# A nanobody against a resolvase-type recombinase domain

The target is a resolvase/invertase-type recombinase catalytic domain-containing protein from Lacrimispora. The nanobody covers a helix near the end of the target chain, rich in aliphatic and aromatic side chains, and a neighboring loop bearing charged residues.

Target sequence: MKTDNKKSVSRNAWIYCRVASNENNSIEMQRDRLIRFANERGFNIAGISQDIGSGLDFSRKGLAETKKAVCSKNADVVLVFNVSRIGRDTLKTTAYMKELNTLGAEFLSPTDGTIDIDFLEDAISRYYIKELS

Starting nanobody: QVQLVESGGGLVQAGGSLRLSCAASGRTFGNYIPGWFRQAPGKERESVAAILEKFDLIHYADSVKGRFTISRDNSKNTVYLQMNSLKPEDTAVYYCAAGRLDLRPRSGGPDYWGQGTQVTVSS

Co-folded model of the target and the binder:
Amino acid sequence: MKTDNKKSVSRNAWIYCRVASNENNSIEMQRDRLIRFANERGFNIAGISQDIGSGLDFSRKGLAETKKAVCSKNADVVLVFNVSRIGRDTLKTTAYMKELNTLGAEFLSPTDGTIDIDFLEDAISRYYIKELS
Amino acid sequence: QVQLVESGGGLVQAGGSLRLSCAASGRTFGNYIPGWFRQAPGKERESVAAILEKFDLIHYADSVKGRFTISRDNSKNTVYLQMNSLKPEDTAVYYCAAGRLDLRPRSGGPDYWGQGTQVTVSS
Repeated sequence: MKTDNKKSVSRNAWIYCRVASNENNSIEMQRDRLIRFANERGFNIAGISQDIGSGLDFSRKGLAETKKAVCSKNADVVLVFNVSRIGRDTLKTTAYMKELNTLGAEFLSPTDGTIDIDFLEDAISRYYIKELS
Repeated sequence: QVQLVESGGGLVQAGGSLRLSCAASGRTFGNYIPGWFRQAPGKERESVAAILEKFDLIHYADSVKGRFTISRDNSKNTVYLQMNSLKPEDTAVYYCAAGRLDLRPRSGGPDYWGQGTQVTVSS
């Protein structure tokens, strides 16, 4: 399968940003980097959501907004700086990503590339999570 | 390929803190998933915490969440377990462990284990 099957159709990207605290304009820097990444890839930016809060708290409003955009088919790509922006808890992060992936969204990152959700889940589960292995 | 040496165990009063260290021989915890296990007398060994440092993802057992923090210092090839608000039920031998990041099928737990360090929490 060729990765450029959709080169004639712009994809709709949703940008999600998170910082634990917004020091030294850190969330703005993350957002600006992702806007640049989207433009370099020729994505249409459908929207941006952001959170200032812990990566261990999955009740963040920006995550809910991102999910809503994917559910409503406004976006089919979610851009994050790296996977830990979605969350720091491995299983909750992979569960969120799997749900959106089932709804038709791909996750891309300028630092992590295409995020392999099953790889992350298997790596931690095999060694450290008895009930999932 | 990897040898793991724990340190930092000891005797501490309930409510106290300890910081465990695990030094690895070799340079690359990045090829491994380091973590901590513990085993109390008469009990099965259980996982405590793990870190996928490459992705900044973590896992904690429910019994230690909010009290323990796993971290890694790549410049020292060392993994830490900061243990706060210690309780007598945290008394155990604590083991540093590392599994391979490789997705190849594996049976059982981590491939590499330290010798263990005793943590004893008195009331």

All structures are computed, and each outcome is read from a prediction model's score for the interface, not from an experiment. Numbering runs sequentially along each chain and follows no antibody scheme. Substitutions are always in the nanobody and are judged against the parent sequence, the best design so far.

## Trial 1: G35R and R100H

G35 in CDR1 hydrogen-bonds through its backbone to target Y128, and R100 in CDR3 does likewise to Y127. Replacing both brings a large predicted loss. The model cannot place the nanobody reliably. Arginine may crowd a site that glycine leaves open, but either substitution could be responsible.

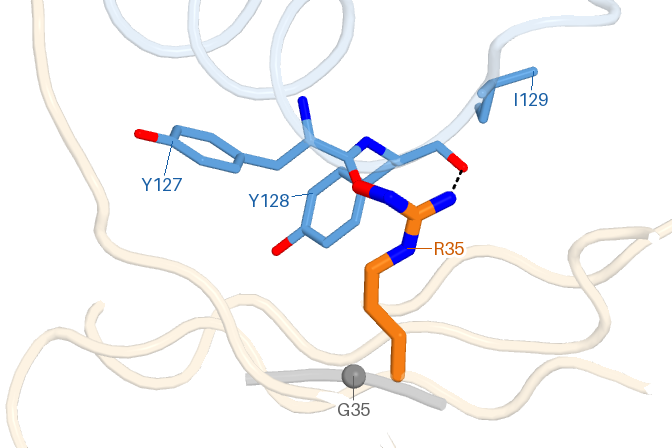
G35R beside target Y127, Y128 and I129, with the old side chain gray, the new one orange and target residues blue. Each close-up shows one of several predicted models, with close polar atoms joined by dashes; the description keeps to bonds found in a majority of the models.

## Trial 2: L57S

L57 in CDR2 nestles among target V83, R88, T90 and L120. With serine here, the modelled interaction gets much weaker. No dependable pose emerges, probably because a small polar side chain cannot fill this largely nonpolar site.

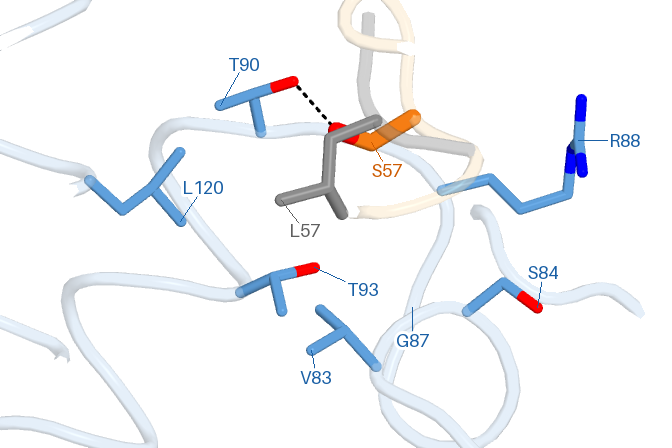
L57S with target V83, R88, T90 and L120.

## Trial 3: L52I and A98T

L52 in CDR2 rests against target I124, while A98 in CDR3 only grazes Y128. The pair is superior by the score and enters the parent sequence. Both new residues keep those contacts. Nanobody L103 gains a backbone hydrogen bond to target Y127, and F55 loses touch with target F119. Branching near the backbone may steady the loops, though neither substitution can be credited alone.

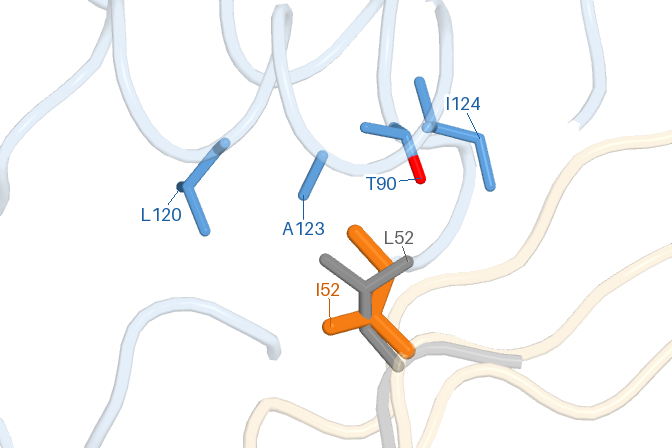
L52I with target T90, L120, A123 and I124.

## Trial 4: D56S

D56 in CDR2 forms a salt bridge with target R88. Predicted binding is sharply reduced by the substitution. Serine makes only a backbone hydrogen bond to R88, and nanobody I33, G35 and S47 lose their hydrogen bonds to target Y128. An acidic group near the arginine may help orient the nanobody.

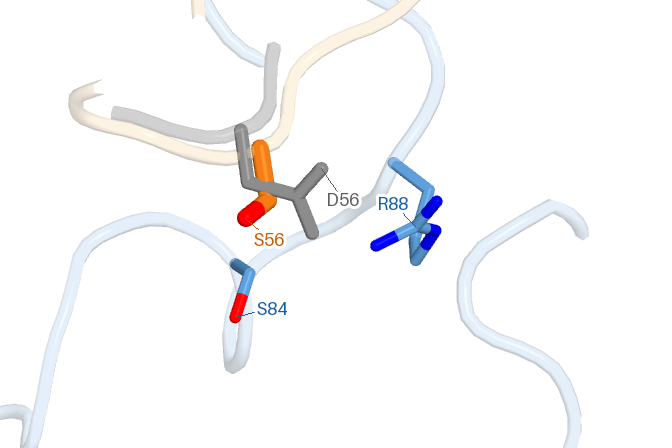
D56S with target S84 and R88.

## Trial 5: L101G and P110L

In CDR3, L101 lies against target F119, and P110 against Y127 and Y128. Changing both is predicted to destabilize the complex severely. The resulting pose is too uncertain to interpret. Removing a hydrophobic side chain and a rigid proline together may loosen the loop.

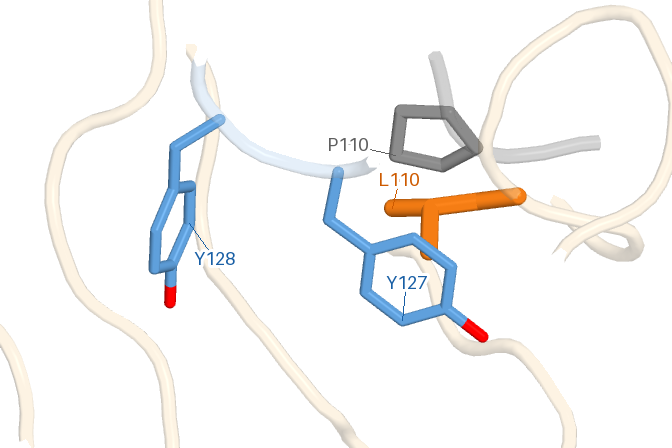
P110L with target Y127 and Y128.

## Trial 6: A50R

A50 in CDR2 touches target Y128. The arginine variant is inferior by the score. R50 contacts both Y127 and Y128 and hydrogen-bonds to the Y127 backbone, but nanobody I33 loses its hold on target A123 and Y128. The long side chain seems to win its contacts at a neighbor's expense.

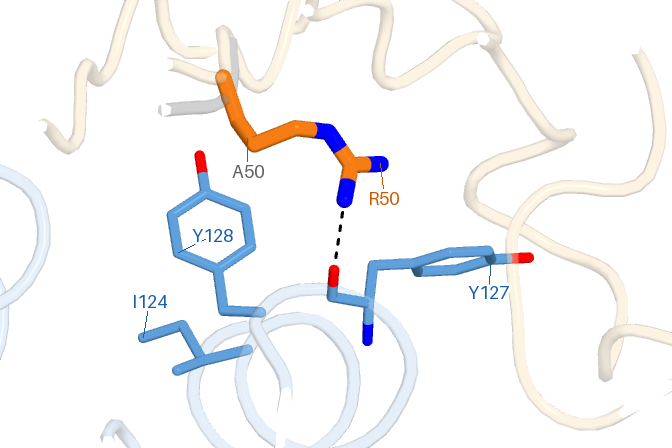
A50R with target I124, Y127 and Y128.

## Trial 7: R100W and G109W

In CDR3, R100 has a backbone hydrogen bond to target Y127, and G109 skims R126 and Y127. The two tryptophans produce a large predicted loss. W100 keeps the hydrogen bond, while W109 merely brushes target K130. Nanobody G35 and A97 lose their bonds to target Y128, and K65 its salt bridge to target D89. The added bulk may disturb the fit while burying little surface.

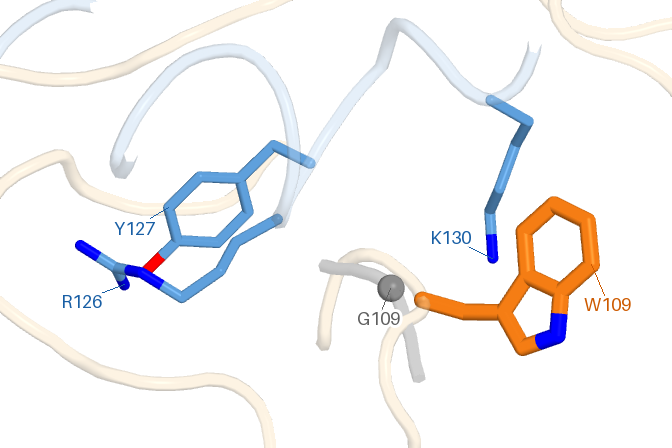
G109W with target R126, Y127 and K130.

## Trial 8: I58V

I58 in CDR2 pairs its backbone with those of target R88 and T90 and also leans on R88. With valine, predicted binding is improved, and the variant becomes the parent sequence. V58 preserves these contacts. Nanobody D56 gains a backbone hydrogen bond to R88, although the salt bridge from K65 to target D89 is lost. The smaller side chain may let CDR2 settle better against the target loop.

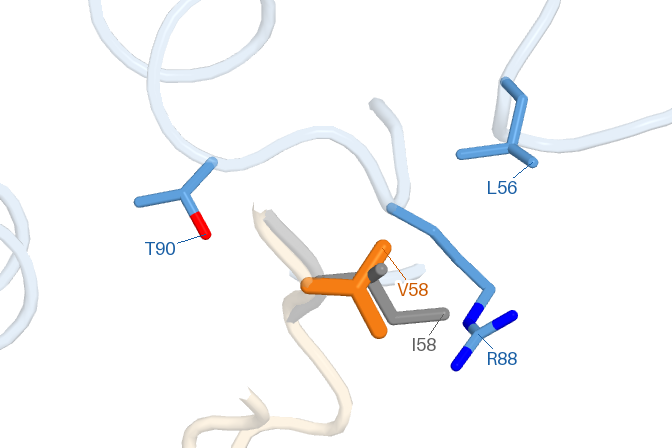
I58V with target L56, R88 and T90.

## Trial 9: V58I and L103F

V58 holds the backbone pairing with target R88 and T90, and L103 in CDR3 makes a backbone hydrogen bond to R126. The modelled interaction gets far weaker when both are replaced. I58 keeps the pairing and F103 bonds to both R126 and Y127, but nanobody D56 loses its backbone bond to R88. Undoing the previous gain probably explains part of the loss. Phenylalanine may add to it, though its contacts do not show how.

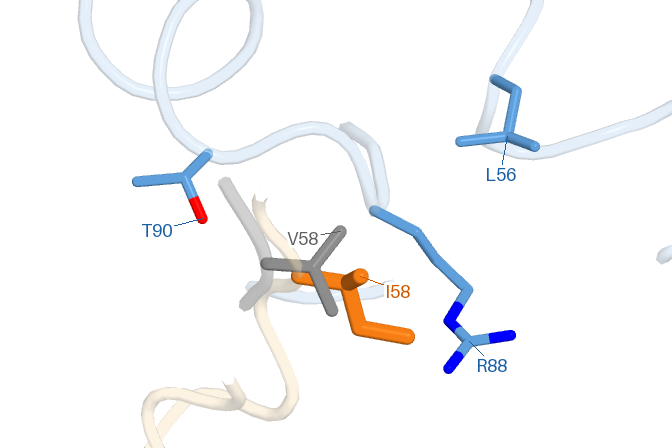
V58I with target L56, R88 and T90.

## Trial 10: L57S

Serine is tried again in the current parent sequence, where L57 still touches target V83, R88, T90 and L120. The predicted loss is again large. S57 stays beside R88 and hydrogen-bonds to T90, but no longer reaches V83 or L120. A polar contact appears to be poor compensation for that hydrophobic packing.

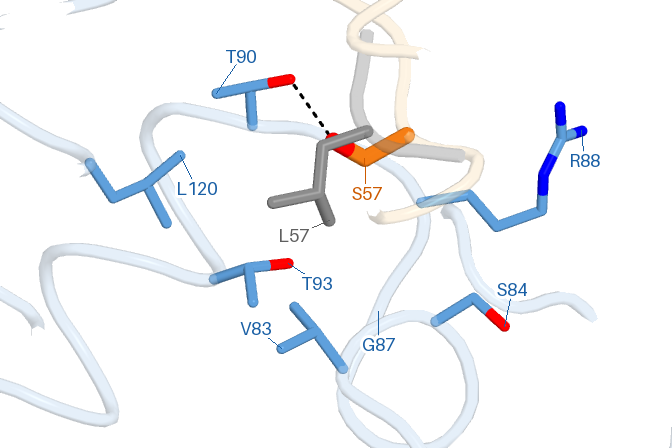
L57S amid target V83, R88, T90 and L120.

## Trial 11: I52V and P110F

I52 contacts target I124, and P110 contacts Y127. This combination is markedly inferior by the score. F110 still meets Y127, but V52 touches A123 in place of I124. Nanobody L57 and H59 also lose target L120 and I124, respectively. Either substitution could have loosened the packing along the helix.

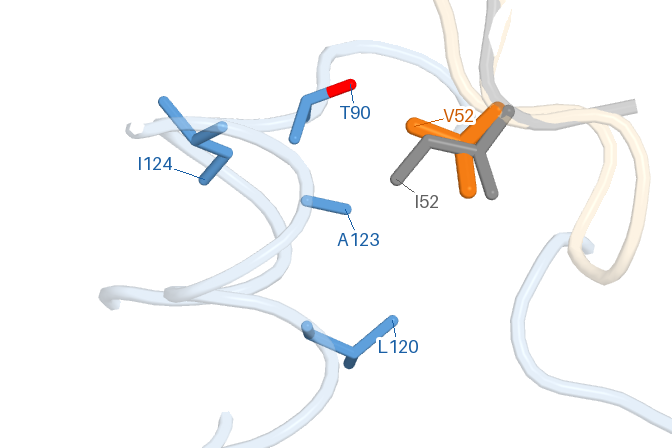
I52V with target T90, L120, A123 and I124.

## Trial 12: I52F and L57S

I52 and L57 together cover target I124, V83, R88, T90 and L120. Predicted binding is greatly reduced when both change. The pose shifts, with F52 spreading over T90, A123, I124 and Y128, while S57 again misses V83 and L120. Serine alone already causes a large loss, so phenylalanine's own effect is unclear, but it offers no rescue.

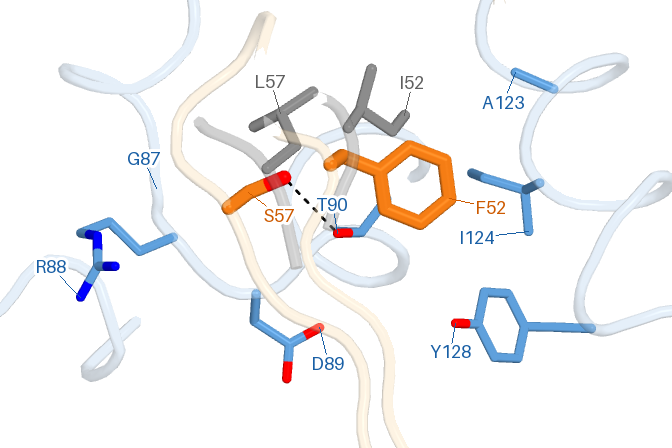
L57S and I52F with target R88, T90, A123, I124 and Y128.

## Trial 13: L57R

Arginine replaces the leucine lodged among target V83, R88, T90 and L120. It is predicted to destabilize the complex strongly. The model finds no trustworthy arrangement. Like serine, arginine probably suits the nonpolar site poorly, and it also brings positive charge near R88.

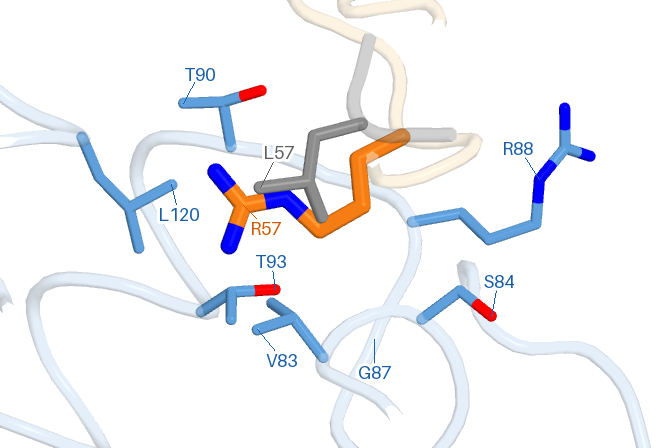
L57R with target V83, R88, T90 and L120.

## Trial 14: G99F

G99 in CDR3 makes only glancing contact with target Y127. Phenylalanine brings a large predicted loss. Its ring meets R126 and Y127, but the nanobody shifts: I52 and H59 leave target I124, and L57 leaves L120. The ring may wedge CDR2 away from the helix.

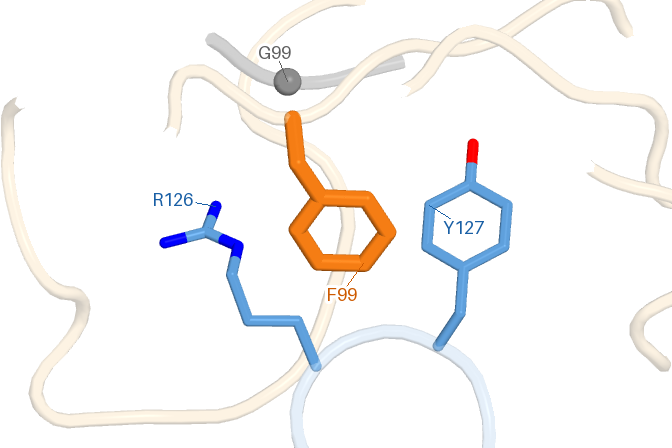
G99F with target R126 and Y127.

## Trial 15: I51L and D56E

In CDR2, I51 scarcely reaches target R88, whereas D56 engages it through a salt bridge and a backbone hydrogen bond. Predicted binding is essentially unchanged, and the parent sequence is retained. L51 remains marginal, and E56 keeps the hydrogen bond without the salt bridge. Set beside D56S, this suggests that nearby negative charge may matter more than an exact ion pair, though I51L clouds the comparison.

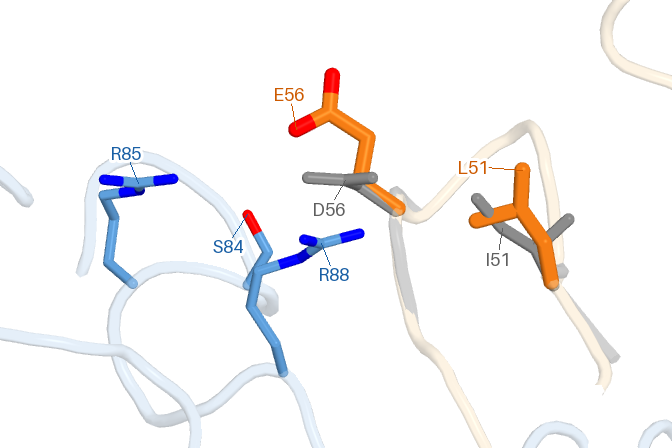
D56E and I51L with target S84, R85 and R88.

## Trial 16: L101K and P110T

L101 touches target F119 and forms a backbone hydrogen bond to R126, while P110 lies against Y127. With both replaced, the modelled interaction gets much weaker. No reliable pose remains. Polar residues may suit these aromatic partners poorly, but the two effects cannot be separated.

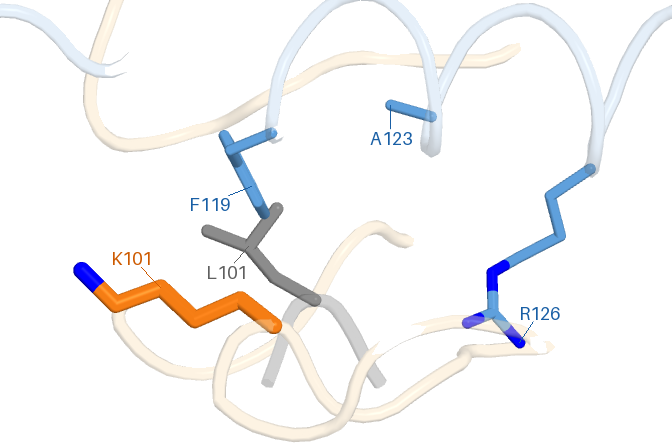
L101K with target F119, A123 and R126.

## What the target wants

The best design comes from trial 8 and carries L52I, A98T and I58V. It is far superior to the start by the score, and its interface is predicted with confidence.

Final nanobody: QVQLVESGGGLVQAGGSLRLSCAASGRTFGNYIPGWFRQAPGKERESVAAIIEKFDLVHYADSVKGRFTISRDNSKNTVYLQMNSLKPEDTAVYYCATGRLDLRPRSGGPDYWGQGTQVTVSS

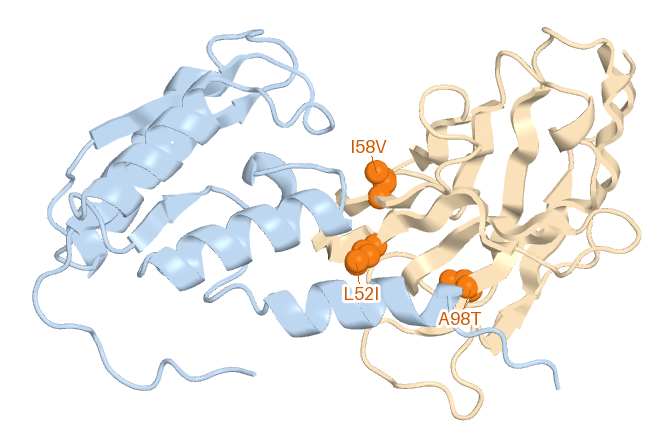
The final complex, with the target pale blue, the nanobody pale orange and side chains that differ from the start as orange spheres.

The predictions favor a hydrophobic CDR2 surface: leucine at 57 against target V83 and L120, flanked by F55, with I52 and H59 against target I124. At the target's R88–T90 loop, they favor an acidic residue at 56 and valine over isoleucine at 58, where the backbones pair.

Along the target helix, nanobody I33 covers A123 and Y127, L101 meets F119, and P110 meets Y127. The CDR3 backbone hydrogen-bonds to target R126, and nanobody R104 and E44 form salt bridges with target D122 and K130. L101 and P110 seem worth keeping, although they are changed only in paired substitutions.

The predictions disfavor polar or charged residues at 57 and bulky ones at 50 and 99, and possibly at 35 and 109. Near the target's tyrosines, a larger side chain can gain contacts of its own while costing the packing around it.